The target is FAD assembly factor SdhE from Psychrobacter arcticus.

Target sequence: MTINNQPEPTNEQRRIIYQARRGLKELDFYFEPYIKELYLTAEAAEQESFAQMLTHEDPDLLDYFTNQSRPEDDAMWALVNKIKTWRHSKSLS

Starting nanobody, numbered sequentially rather than by an antibody scheme: QLQLVESGGGLVQAGGSMRLSCAASRNFEDAVYGWHRQAPGKQRELVAKILDKGTYYADSVKGRFTISRDNTKNTVYLQMNSLKVEDTAVYYCAAFLDVGEKLYWGQGTQVTVSS

The predicted pose of the binder on its target:
């Protein structure tokens, strides 16, 4: 049985969580559920891909989440889609 | 393409425990699996969801319910402890594969909590 545990973040992980809070409603819509619910239990490679994603500028990030463009890195694009799927899976009928 | 089959429901007294299972016909590593419930006269509501090791719970069930996944069995579980009469509902397993894809639902399993 898997227990819903949130591990204690390292100082580096706290910095990444802070950087994910962009202050833009459209980006925070996607990033807040991810940093609260998925990021700390993700594999190290995914956490690194997320850190790299956050170095992109907000207009580029908005384009990724609205399907206007994608990052060149395939793993980062998969992560964008994972974040979108998690956010949008809340209310289903 | 994907079939979900719930099991484990039934009658239980308040304060009791019950575990629901949802067997998936295929392994979708990136799918979000969830449990929803629909009580009589109410709209279906999300109870819990899981992706990898990440989870979410509705406030009404936090601390009492635990969602988990066994990828080797393609099965998602909902452990329900400290059950209350208001937990009485039909519980549905759901899978959300990707934005723009249709949702997959199981047939539902009845959980009845008696006082």

All structures and binding changes described here are computed predictions, not measurements.

Should I prioritize F28I+Y56L when choosing binders to make? The binder's Phe28, in CDR1, has no consistent contact, while Tyr56, in CDR2, rests against target Glu37 and Trp86.

Result: No, predicted binding falls sharply, and the starting design remains the current lead. No reliable binding arrangement emerges, so contacts cannot show which substitution is responsible.

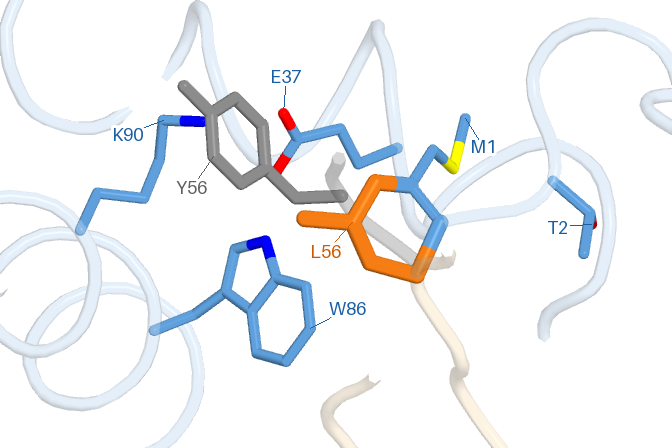
Y56L near target Glu37, Trp86 and Lys90, with the old side chain gray, the new one orange and target residues blue. These views use one predicted model apiece and draw its polar contacts as dashes; some don't hold up in repeat predictions, and the text doesn't count them.

Does L51I+Y56L impair binding? In the binder's CDR2, Leu51 lies against target Lys82 and Trp86, and Tyr56 against Glu37 and Trp86.

Result: No, predicted binding improves, and this variant becomes the current lead. The binder shifts, and both positions keep their partners while Ile51 adds target Thr85 and Leu56 adds Ile3. The pair may fit more snugly around Trp86, though neither substitution can be credited alone.

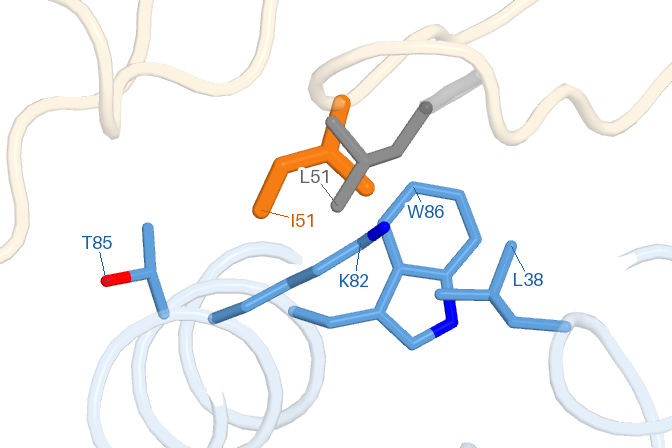
L51I among target Leu38, Lys82, Thr85 and Trp86.

Is the F96L variant a poorer binder than the current lead? The binder's Phe96, in CDR3, spans target Thr85, His88, Ser89 and Leu92.

Result: No, it is predicted to be equivalent, and Phe96 stays. Leucine loses Leu92 but keeps the other partners, and binder Lys49 gains a hydrogen bond to the target's Ser89 backbone, which may compensate.

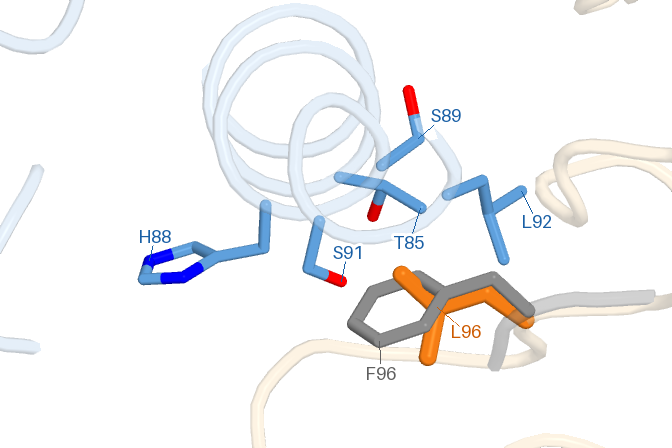
F96L beside target Thr85, His88, Ser89 and Leu92.

What consequence does I51E+A94Y have for binding? Binder Ile51 nestles against target Lys82, Thr85 and Trp86, while Ala94, in CDR3, only grazes target Leu92.

Result: Predicted binding becomes far weaker, and the pair is dropped. The binder docks differently, with Glu51 lacking a steady partner and Tyr94 hydrogen-bonding to target Asp74. A carboxylate probably suits the packing beside Trp86 poorly, though the bulky tyrosine could also drive the move.

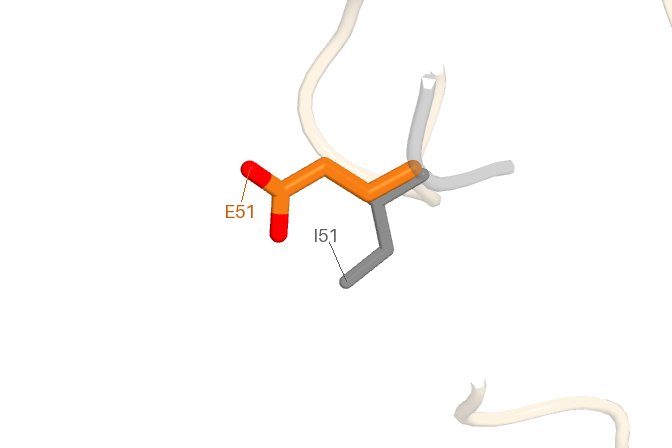
I51E, with the old binder overlaid on the variant's pose and no target residue near enough to draw.

Is G54S harmful or helpful? The binder's Gly54, in CDR2, just brushes target Leu38.

Result: Helpful, according to the prediction, and Ser54 joins the current lead. It presses against Leu38 and hydrogen-bonds to target Lys82, against which binder Asp52 now also packs. The small hydroxyl plausibly helps hold that lysine in place without crowding it.

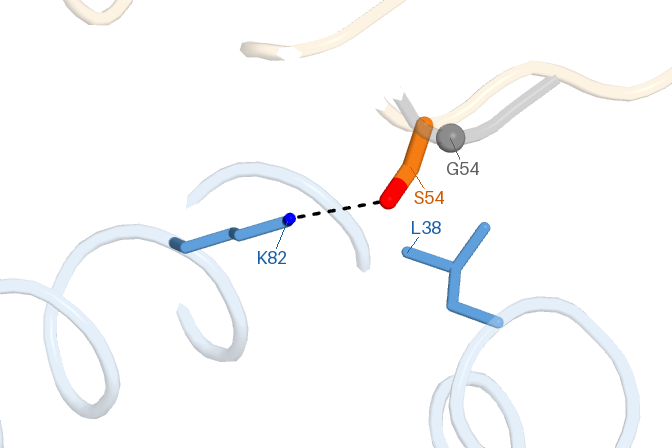
G54S with target Leu38 and Lys82.

True or false: with D30H+K53R, the nanobody is no longer predicted to bind as well as the current lead. Binder Asp30, in CDR1, skims target Thr85, and Lys53, in CDR2, forms a salt bridge with target Glu43.

Result: Probably true, in the prediction, so the pair is set aside. His30 meets target Asn81, and Arg53 keeps the bridge while adding packing. Binder Lys49 loses its hydrogen bond to target Ser89 and approaches Lys90, where repulsion may offset those gains.

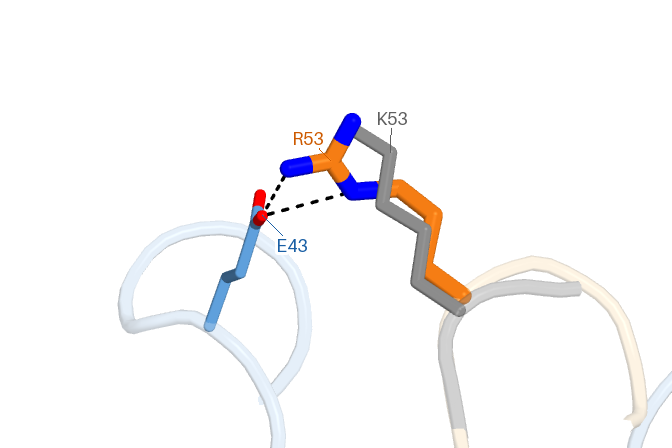
K53R facing target Glu43.

Should I prioritize L56Y+D98E? Binder Leu56 touches target Glu37 and Trp86, while Asp98, in CDR3, rests on target Thr85 and hydrogen-bonds to His88.

Result: There is no particular reason to; predicted binding is about unchanged, and the lead stands. Tyr56 keeps the same partners, and the longer Glu98 adds target Lys84. The salt bridge from binder Lys53 to target Glu43 disappears, perhaps cancelling any benefit.

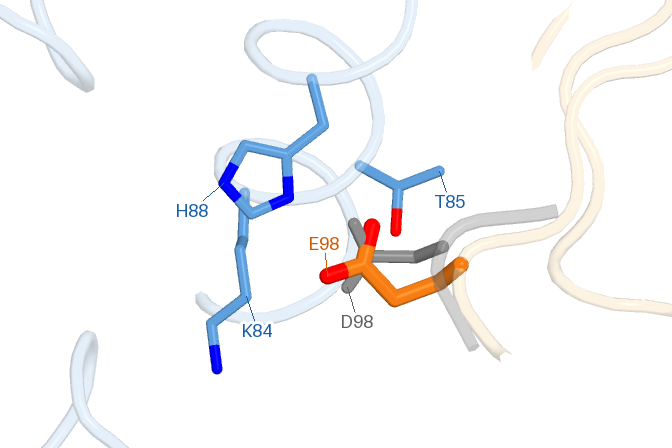
D98E alongside target Lys84, Thr85 and His88.

Does F96L impair binding now that the binder carries Ser54? Its Phe96 still covers target Thr85, His88, Ser89 and Leu92.

Result: Yes, predicted binding is probably impaired, and Phe96 is retained. This time leucine loses Thr85 as well as Leu92, suggesting that the ring covers this patch more fully.

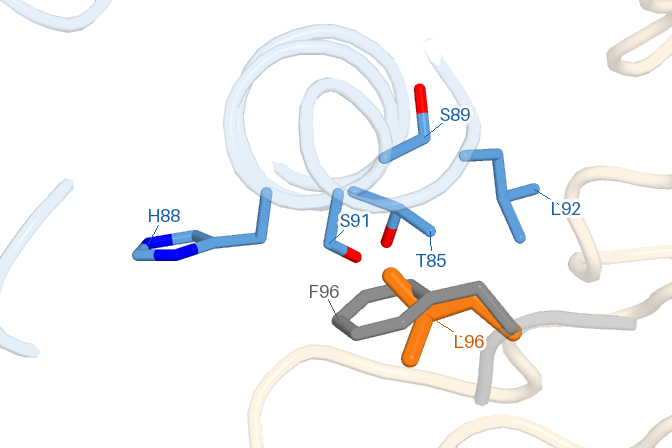
F96L with target Thr85, His88, Ser89 and Leu92.

Is the F96L+L103V variant a poorer binder than the current lead? Both binder residues belong to CDR3 and touch target Leu92, with Phe96 also meeting Thr85, His88 and Ser89.

Result: No, it is modelled as equivalent, and the lead is kept. Leu96 again holds only His88 and Ser89, while Val103 still reaches Leu92. These contacts do not explain why the pair is tolerated when F96L alone seems costly.

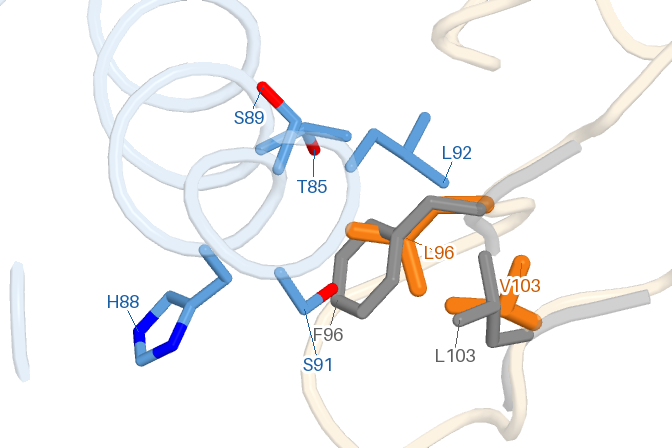
F96L+L103V near target Thr85, His88, Ser89 and Leu92.

What does K53R+D98L do to binding? Binder Lys53 pairs with target Glu43, and binder Asp98 contacts target Thr85 and hydrogen-bonds to His88.

Result: Predicted binding becomes stronger, and both substitutions enter the current lead. Arg53 keeps the salt bridge and also lies along Glu43. Leu98 gives up the hydrogen bond and settles against target Lys84 and Thr85. Their carbon-rich portions may favor a nonpolar neighbor, although this variant does not separate the two substitutions.

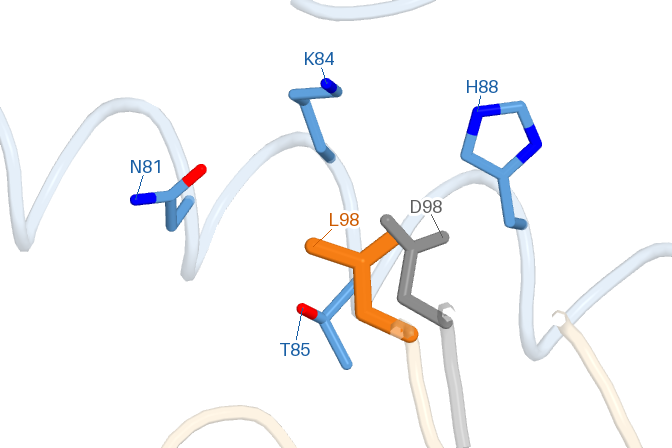
D98L among target Asn81, Lys84, Thr85 and His88.

Is R53K+L103V harmful or helpful? Binder Arg53 leans on and bridges to target Glu43, while binder Leu103 now only grazes target Leu92.

Result: Neither, by prediction, so the lead stands. Lys53 preserves the bridge, and Val103 skims target Ser91 and Leu92. Either positive residue seems adequate at 53, which hints, without proving it, that Leu98 matters more to the previous gain.

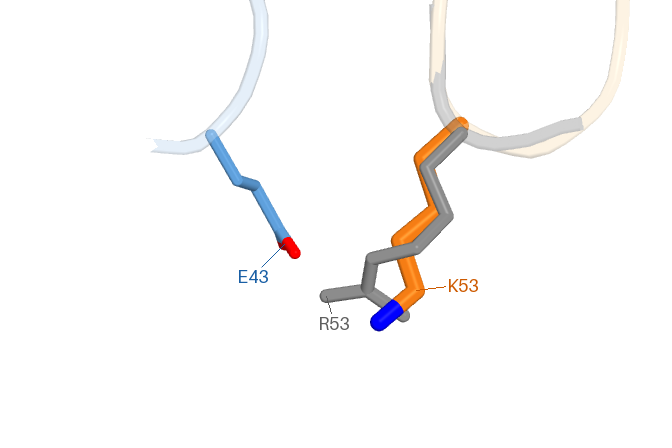
R53K opposite target Glu43.

True or false: L56Y+F96I is predicted to bind less well than the current lead. Binder Leu56 contacts target Ile3, Glu37 and Trp86, and binder Phe96 contacts target Thr85, His88, Ser89 and Leu92.

Result: True, predicted binding is weaker, and the variant is discarded. Tyr56 loses Ile3, Ile96 loses Thr85 and His88, and binder Leu98 also leaves Thr85. Thinner coverage of this target helix is a plausible cause, but either substitution could contribute.

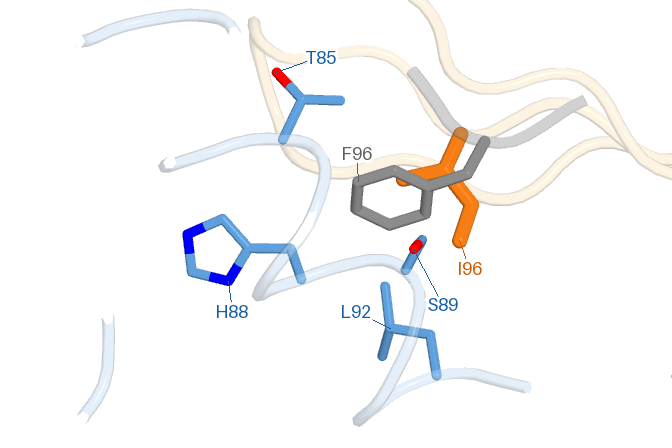
F96I beside target Thr85, His88, Ser89 and Leu92.

Should D52Q+S54W be a priority to make? Binder Asp52, in CDR2, forms a salt bridge with target Lys82 while sitting near the like-charged Glu46. Binder Ser54 hydrogen-bonds to the same lysine.

Result: No, expected binding falls steeply, and the lead is unchanged. The nanobody cannot be placed with confidence. Losing both polar partners of Lys82, or forcing tryptophan into a small space, may outweigh any relief of repulsion from Glu46.

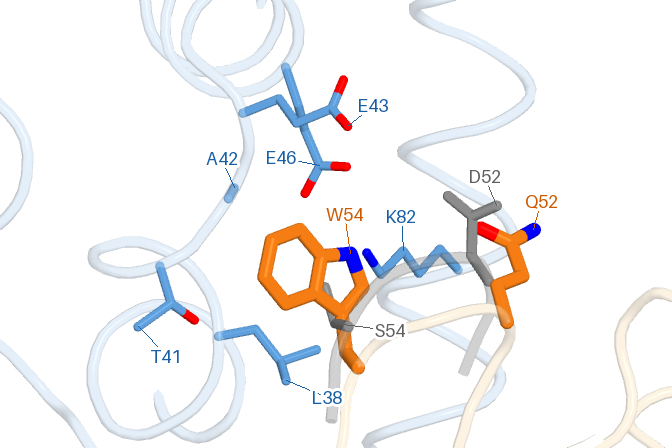
D52Q+S54W near target Leu38, Glu43, Glu46 and Lys82.

Does Y57V impair binding? The binder's Tyr57, in CDR2, makes only glancing contact with target Ile3 and Asn5.

Result: No, predicted binding is left intact, though the substitution is not adopted. Val57 still brushes Ile3, and nearby contacts with the target's N-terminus rearrange. This side chain appears peripheral.

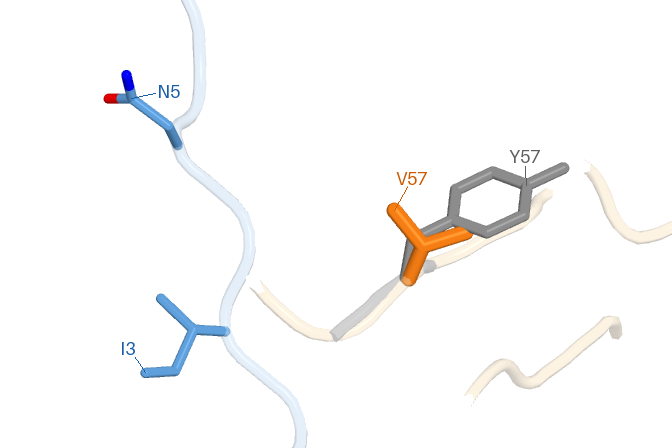
Y57V next to target Ile3 and Asn5.

Is the Y57H+L103W variant a poorer binder than the current lead? Binder Tyr57 lightly touches target Ile3 and Asn5, and binder Leu103 scarcely reaches target Leu92.

Result: No, computed binding is equivalent, and the lead stays. His57 remains marginal. Trp103 lies against target Ser89 and Leu92 and hydrogen-bonds to the Ser89 backbone. However, binder Phe96 loses Leu92 and Leu98 loses target Lys84, so the variant may simply trade contacts.

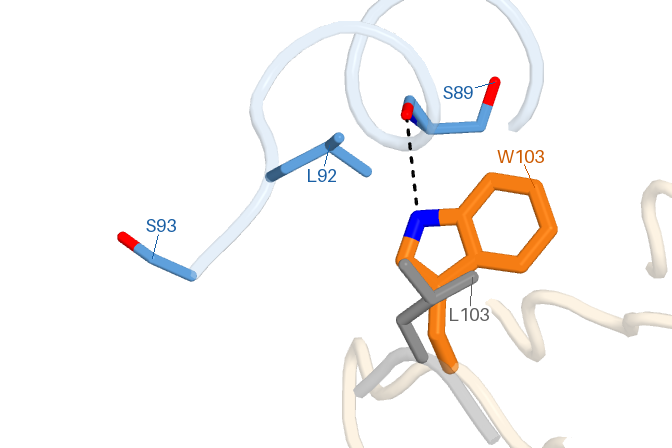
L103W with target Ser89, Leu92 and Ser93.

What consequence does F96L have in a binder carrying Arg53 and Leu98? The Phe96 ring still stretches across target Thr85, His88, Ser89 and Leu92.

Result: Essentially none for predicted binding, and Phe96 remains. Leu96 keeps only His88 and Ser89, but binder His36 now contacts target Leu92 and hydrogen-bonds to its backbone, possibly making up the difference.

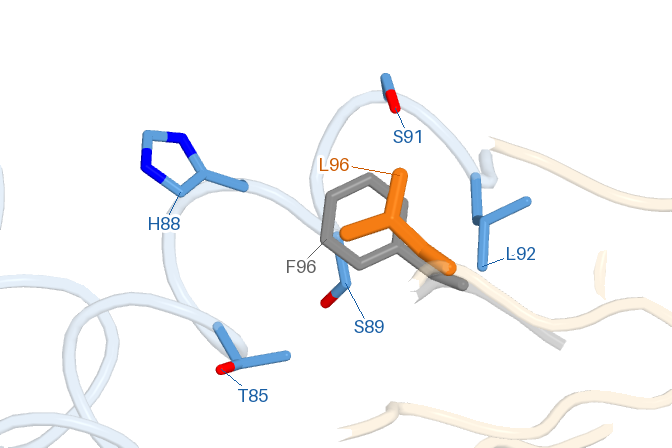
F96L near target Thr85, His88, Ser89 and Leu92.

Is V32M+I51Q harmful or helpful? Binder Val32, in CDR1, sits against target Thr85, Trp86 and Ser89, and binder Ile51 against target Lys82, Thr85 and Trp86.

Result: Very harmful, in the prediction, and neither substitution is kept. There is no dependable complex to inspect. A longer side chain at 32 and a polar one at 51 could each disrupt the close fit around Thr85 and Trp86.

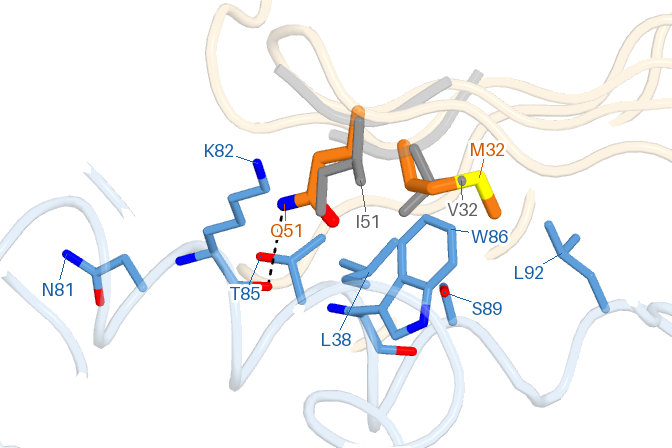
V32M+I51Q around target Lys82, Thr85, Trp86 and Ser89.

True or false: with L56D+F96L, the nanobody is no longer expected to bind as well as the current lead. Binder Leu56 rests on target Ile3, Glu37 and Trp86, and binder Phe96 on target Thr85, His88, Ser89 and Leu92.

Result: True, predicted binding is far weaker, and the pair is rejected. Asp56 puts a negative charge beside Glu37, the binder shifts, and its Ser54 loses the hydrogen bond to target Lys82. Leu96 keeps every partner but Leu92. Since F96L alone is tolerated in this lead, L56D is the likely cause, presumably through repulsion.

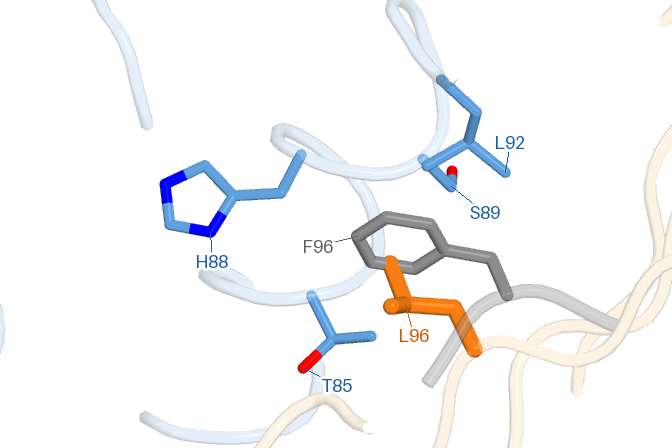
F96L alongside target Thr85, His88, Ser89 and Leu92.

The best design overall carries L51I+K53R+G54S+Y56L+D98L. It is predicted to bind far better than the start, with a confidently modelled interface.

Final sequence: QLQLVESGGGLVQAGGSMRLSCAASRNFEDAVYGWHRQAPGKQRELVAKIIDRSTLYADSVKGRFTISRDNTKNTVYLQMNSLKVEDTAVYYCAAFLLVGEKLYWGQGTQVTVSS

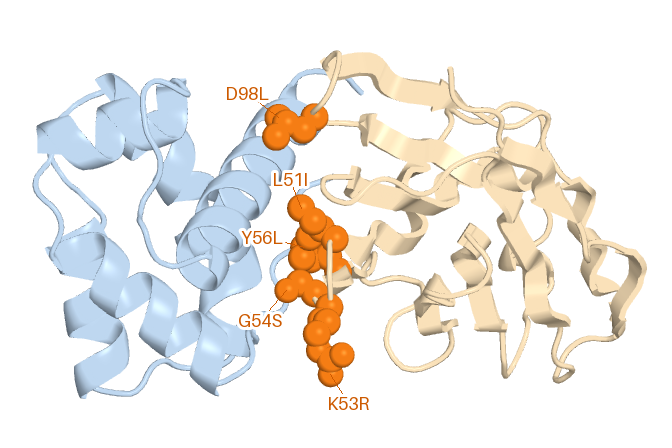
The whole final complex, with the target pale blue, the binder pale orange and side chains that differ from the start as orange spheres.

The predictions favor nonpolar coverage of the target helix around Thr85 and Trp86. Binder Val32, Ile51 and Leu56 surround Trp86, Leu98 lies on target Lys84 and Thr85, and Phe96 extends from target Thr85 to Leu92. Leucine is often tolerated at 96 but never improves on the ring.

Beside that patch, they favor matched polar groups in CDR2: an acid at 52 and a small serine at 54 for target Lys82, and arginine or lysine at 53 for target Glu43. Only the serine's predicted benefit is seen in isolation. Binder positions 57 and 103 accept varied side chains with little predicted effect.

The clearest thing to avoid is a negative charge at binder position 56, next to target Glu37. The predictions also disfavor variants with a polar or charged residue at 51, and those that neutralize Asp52 while adding bulk at 54, although these warnings rest on paired substitutions.